The target was a YgiT-type zinc finger domain-containing protein from Desulfonatronovibrionaceae, possibly a single domain of it.

Target sequence: MKCHVCGGRMDSIRSDLPFKLDQHKIIVVKDMPVEQCQSCYEFLIQDPVMEYLDCLLDSVDSGIELEVRRFAA

Starting nanobody (VHH), numbered sequentially along the chain: QVQLQESGGGLVQAGGSLRLSCAKSGRARLLIAMGWFRQAPGKEREFVAAIQEYGGSPNYADSVKGRFTILRDKGMNTAYLQMNSLEPEDTAVYYCAAQGLEPGSTGFQYFWGQGTQVTVSS

A model of the two together, with the target as the first chain:
Amino acid sequence: MKCHVCGGRMDSIRSDLPFKLDQHKIIVVKDMPVEQCQSCYEFLIQDPVMEYLDCLLDSVDSGIELEVRRFAA
Amino acid sequence: QVQLQESGGGLVQAGGSLRLSCAKSGRARLLIAMGWFRQAPGKEREFVAAIQEYGGSPNYADSVKGRFTILRDKGMNTAYLQMNSLEPEDTAVYYCAAQGLEPGSTGFQYFWGQGTQVTVSS
């Protein structure tokens, strides 16, 4: 699969990603399945994964400033 | 929204050096990478260099390896492209790019600057 931005190779990987929700809250989602370009590092995330992420990020706990969640396969 | 503004372009003699800067503004939920592309007159836009926000070595196009260095200063929300040993073939409009997720976005996007002209004279 080719990157539509730079024409480089896209590889399927699992990545741990830190999402910044506001100035004081970070959620790290471990083992997210993504496609990444090995040249320009573009991420491509499939719709079901993005939907899961949207639901997770809308789930706010104001009492926690750092949270770690593993992606549910 | 994420906005990118390039600076540092100009006219330089072959063998010379320039340092391009790219200032990022706006909020992102996640920034994956920043990079540089260029487009010479009559040619397709081509990849120059990129650097991941979370680890990893920078990556370069073969045509610029050893001459160009990409640097990232997260404290200043800035990426740089140090260009040494410039040749006339490096003449192009240089575009800063960033890849990430904005609040409220439905997916990851590539954000582009307006471009800055680099002209290398022989």

All structures and binding outcomes described here were computational predictions, and none was measured in an experiment.

The first variant carried L30A in the nanobody's CDR1, and predicted binding was reduced. In the parent sequence, L30 lay against target residues L17, P18 and F19, a hydrophobic stretch of strand. With alanine, the complex could not be modelled with confidence. A methyl group was probably too small to cover that surface, and leucine was kept.

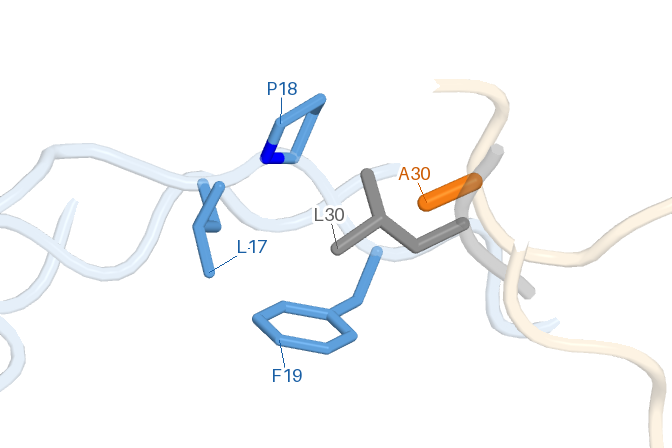
L30A beside target L17, P18 and F19, with the old side chain in gray, the new one in orange and target residues in blue. Each close-up shows one of several predicted models, with close polar atoms joined by dashes; some don't hold up in repeat predictions, and the text doesn't count them.

L101I, in CDR3, reduced predicted binding. The parent's leucine touched both F19 on a target strand and M50 on a target helix, whereas the variant had no reliable binding pose. Isoleucine is just as large and hydrophobic but branches closer to the backbone, which suggested that shape mattered at this site.

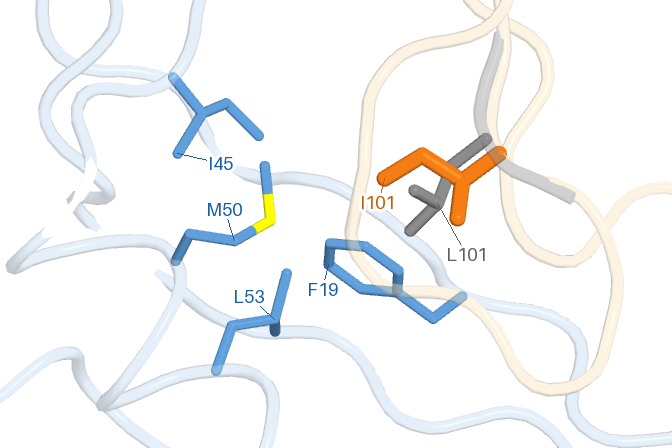
L101I with target F19, I45, M50 and L53.

With L30F, predicted binding was reduced. The leucine's contacts with target L17, P18 and F19 had no dependable counterpart, because the variant's placement was uncertain. Since both a smaller and a larger hydrophobic residue had fallen short, the site seemed to call for a fit close to leucine's.

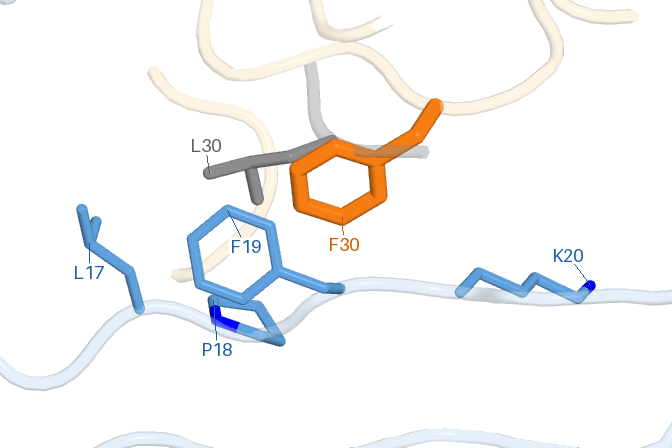
L30F with target L17, P18, F19 and K20.

R27Q, in CDR1, left predicted binding essentially unchanged. The arginine had donated a hydrogen bond to the backbone of target L21, while glutamine made no consistent contact. Elsewhere, nanobody N59 picked up a contact with target S39. The arginine's bond appeared to contribute little, but the change offered no advantage and was not adopted.

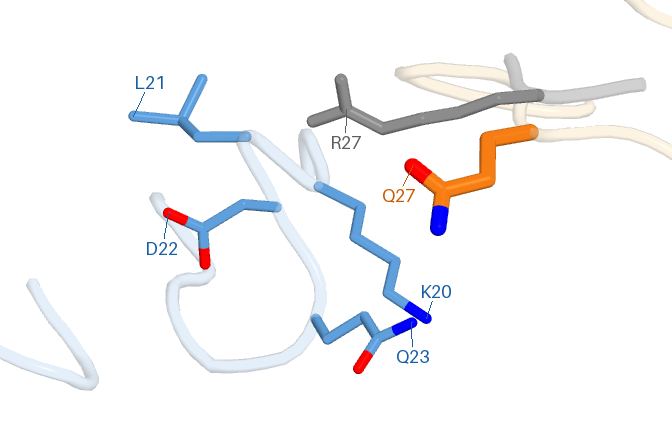
R27Q with target K20, L21, D22 and Q23.

Predicted binding was reduced by L101A. Leucine had spanned target F19 and M50, and the alanine variant could not be positioned reliably. Together with the isoleucine result, this suggested that the position needed a hydrophobic side chain with leucine's reach and shape.

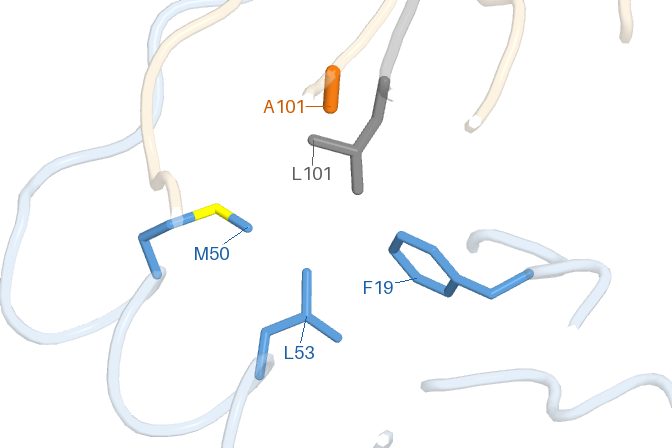
L101A laid onto the parent's pose, with target F19, M50 and L53.

The next variant combined L30H+Y110W and had reduced predicted binding. In the parent, L30 covered target L17, P18 and F19, while Y110 in CDR3 rested on target V5 and E42 and hydrogen-bonded to the backbone of C40. The model was too uncertain to show what either new residue did. A polar histidine ring could plausibly have been a poor match for leucine's site, but the effects of the two changes could not be separated, and the pair was dropped.

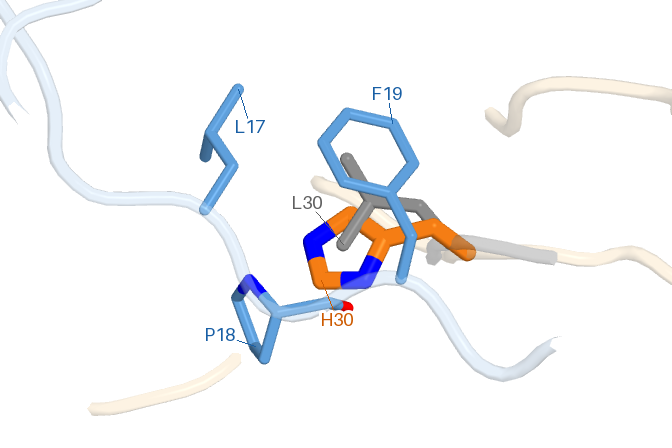
L30H, from L30H+Y110W, laid onto the parent's pose with target L17, P18 and F19.

For F108I, in CDR3, predicted binding was reduced. The phenylalanine had sat against target F43 and I45, and no trustworthy pose emerged with isoleucine. A flat aromatic ring may have covered this hydrophobic patch better than a smaller, branched side chain could.

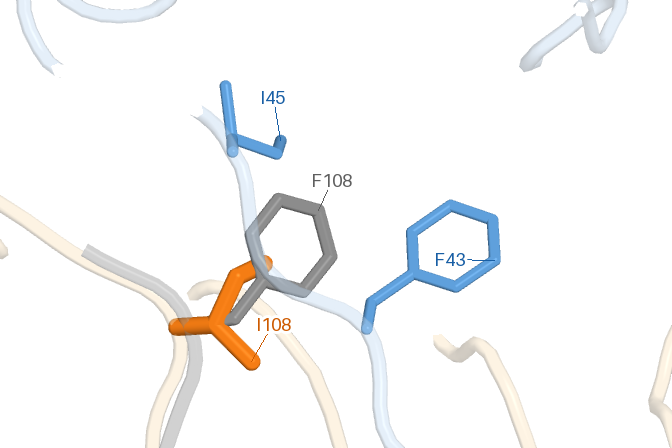
F108I with target F43 and I45.

R27S left predicted binding about unchanged. Like glutamine, serine lost the hydrogen bond to the backbone of target L21 and formed no lasting contact in its place. This supported the view that position 27 carried little of the interface. The parent sequence stayed as it was.

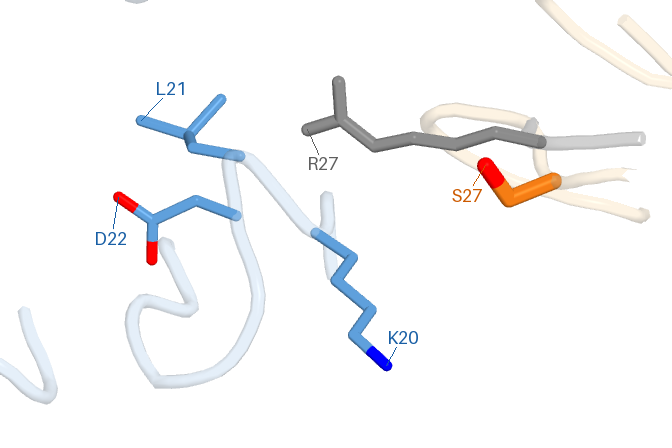
R27S with target K20, L21 and D22.

Q99N, in CDR3, improved predicted binding. Glutamine had touched target E42 and F43 and hydrogen-bonded to the F43 backbone. Asparagine, shorter by a methylene group, kept that bond and the E42 contact but no longer lay against F43. Nanobody R27 also lost its bond to target L21. Lost contacts did not explain the gain, although the shorter amide may have reached the target backbone with less crowding. This variant became the parent sequence.

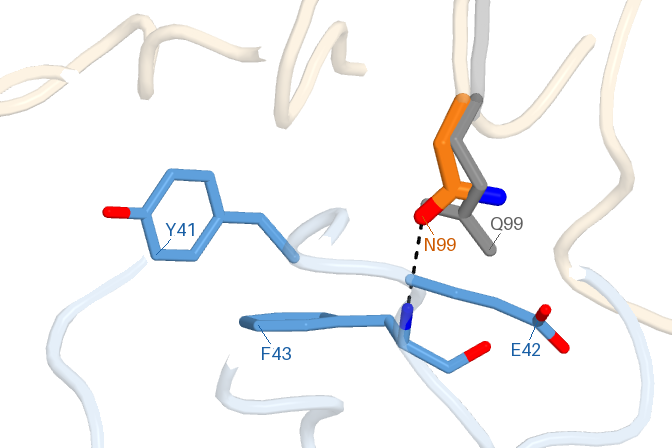
Q99N with target Y41, E42 and F43.

N99K greatly reduced predicted binding. Asparagine had touched target E42 and bonded to the backbone of F43, whereas lysine gave no credible model of the complex. A positive charge might have seemed a natural partner for E42, but the long side chain probably did not fit a space suited to a short amide.

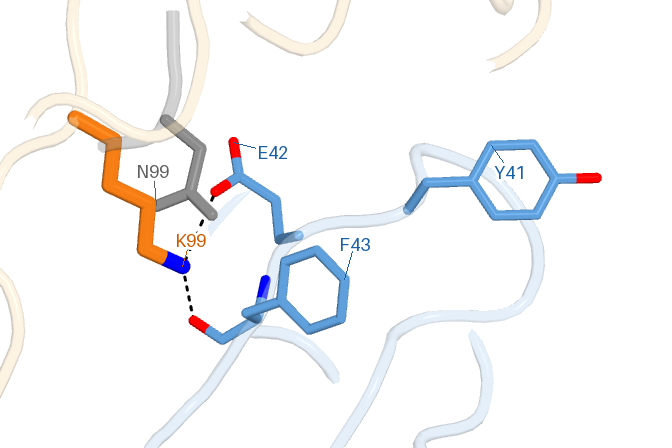
N99K with target Y41, E42 and F43.

With R29F in CDR1, predicted binding was reduced. Arginine had contacted L57 on a target helix and formed a backbone-to-backbone hydrogen bond with target K20. Phenylalanine kept both interactions and also touched target L21, while framework residue F37 gained a contact with target C6. These additions did not account for the decline, and arginine was retained.

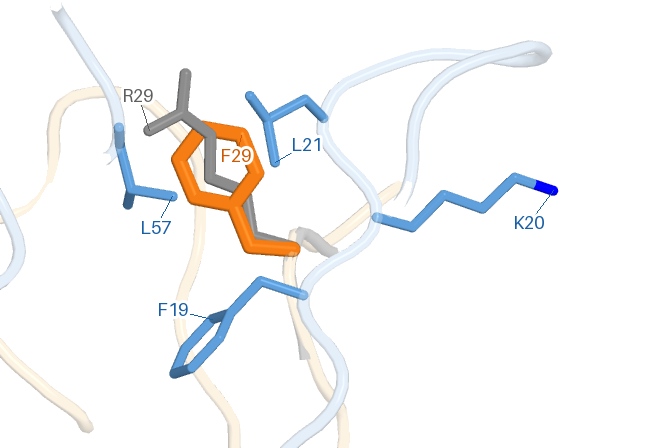
R29F with target F19, K20, L21 and L57.

The pair I32A+Y110W greatly improved predicted binding. In CDR1, alanine still touched target F43, as isoleucine had. In CDR3, tryptophan kept the tyrosine's contacts with target V5, C40 and E42, but hydrogen-bonded to E42 instead of the C40 backbone. Nanobody L30 now also reached target F43, and framework residue F47 reached target C6.

The smaller residue at 32 may have let the surfaces settle closer, while the indole offered a broad face and an NH donor suited to glutamate. Neither change was tested alone, so the credit belonged to the pair, although the result showed that Y110W could be accommodated when L30 was intact. Both changes joined Q99N in the parent sequence.

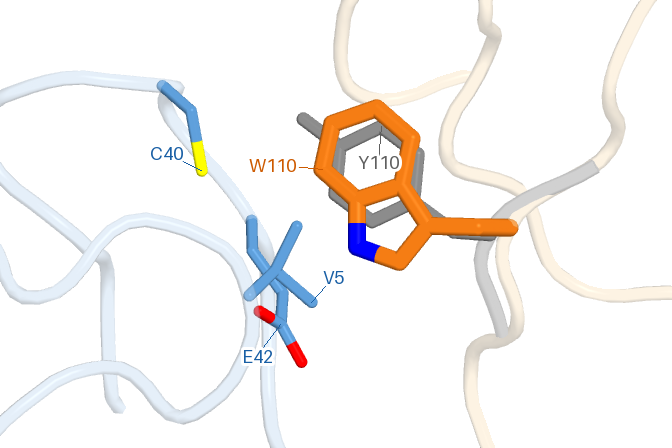
Y110W, from I32A+Y110W, with target V5, C40 and E42.

Predicted binding was greatly reduced by N59F, in CDR2. Asparagine had hydrogen-bonded to the backbone of target S39 and rested against Y41. The variant's binding mode could not be established. Phenylalanine cannot form that side-chain hydrogen bond, and its bulk may also have crowded the target loop.

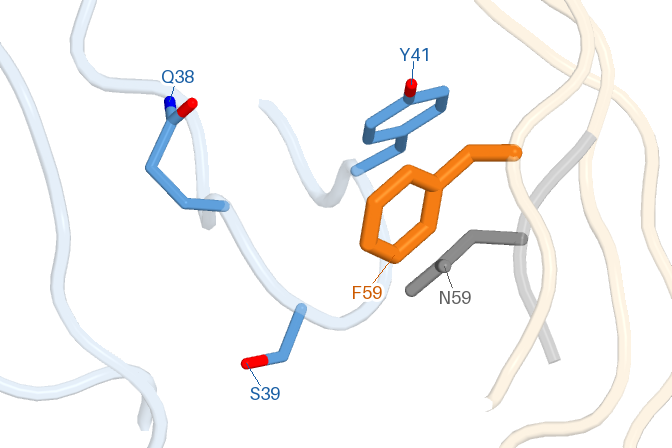
N59F with target Q38, S39 and Y41.

R29F was tried again on the updated parent sequence, and predicted binding was essentially unchanged. Phenylalanine once more preserved the backbone bond to target K20 and the L57 contact while adding L21. This time, nanobody R27 regained its bond to the backbone of target L21. The extra hydrophobic contact had brought no predicted benefit in either background, so the change was left out.

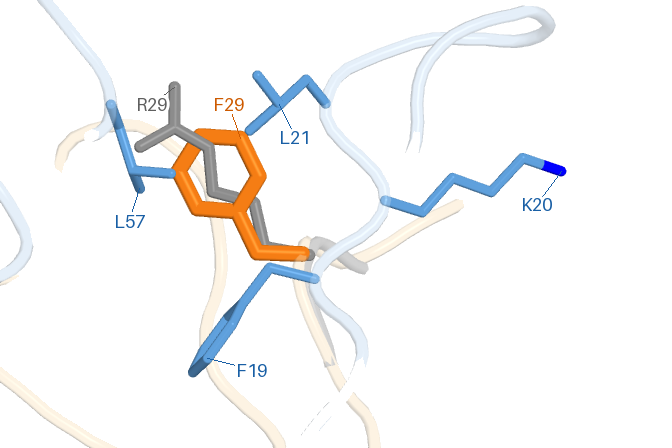
R29F in the updated parent, with target F19, K20, L21 and L57.

F108W greatly reduced predicted binding. Tryptophan retained phenylalanine's contacts with target F43 and I45 and extended to F19. Nanobody N59 gained a hydrogen bond to the backbone of target Q38, but nanobody L30 lost touch with target F43. The larger ring may have disturbed the neighboring hydrophobic packing. With isoleucine also disfavored, phenylalanine appeared to have the best size and shape of those tried.

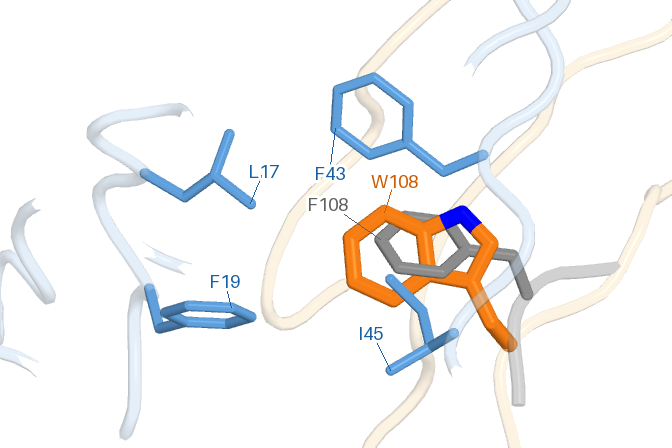
F108W with target L17, F19, F43 and I45.

N99Q restored the starting residue, and predicted binding was greatly reduced. Glutamine kept the contact with target E42 and the bond to the F43 backbone, and again lay against F43. Meanwhile, nanobody L30 lost target F43 and nanobody F47 lost target C6, the contacts that had appeared with I32A+Y110W. The longer side chain may have held the surfaces apart. Asparagine had now outperformed glutamine in both backgrounds and was kept.

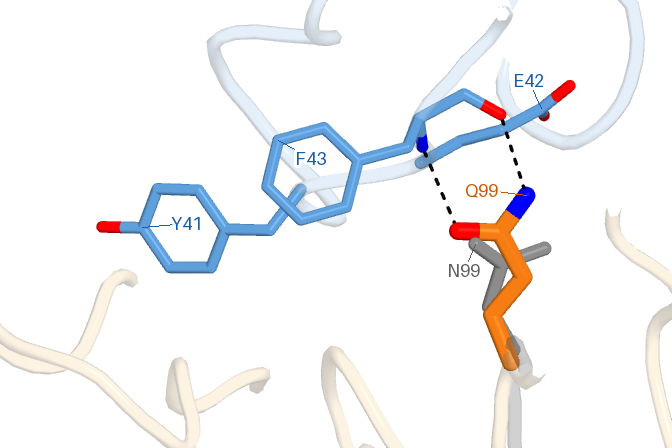
N99Q with target Y41, E42 and F43.

A28P, in CDR1, improved predicted binding. Alanine and proline both only grazed target K20, so direct contacts did not explain the result. Proline restricts the backbone and may have steadied the loop leading into nanobody R29 and L30. The change was carried forward.

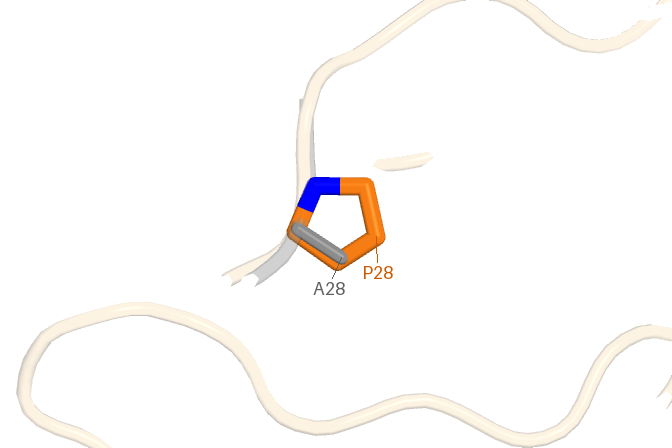
A28P, with no target residue near enough to be drawn.

The best design carried A28P+I32A+Q99N+Y110W. Its interface was modelled with confidence, and its predicted binding was greatly improved over that of the starting nanobody.

Final sequence: QVQLQESGGGLVQAGGSLRLSCAKSGRPRLLAAMGWFRQAPGKEREFVAAIQEYGGSPNYADSVKGRFTILRDKGMNTAYLQMNSLEPEDTAVYYCAANGLEPGSTGFQWFWGQGTQVTVSS

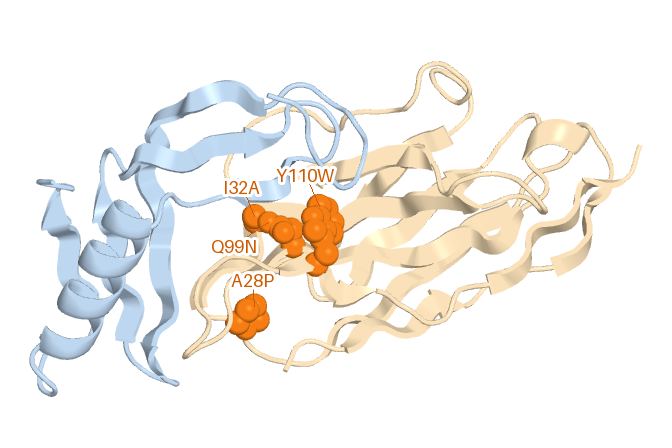
The final complex, with the target in pale blue, the nanobody in pale orange and side chains that differ from the start as orange spheres.

Overall, the predictions favored closely fitting hydrophobic side chains over the target surface formed by L17, P18, F19, F43, I45 and M50. On the nanobody, this meant leucine at 30 and 101 and phenylalanine at 108. They also favored short amides that could bond to the target backbone, with N59 addressing S39 and N99 addressing F43. Tryptophan at 110, lying over target V5 and C40 and bonding to E42, was favored together with a small residue at 32. Proline was preferred to alanine at 28, while position 27 tolerated both glutamine and serine.

The changes to avoid, according to the predictions, were shrinking, enlarging or rebranching the well-fitted hydrophobic residues, lengthening the side chain at 99, and replacing the amide at 59 with an aromatic ring. Added contacts alone, as with R29F and F108W, did not improve predicted binding, and this target appeared to reward fit more than bulk.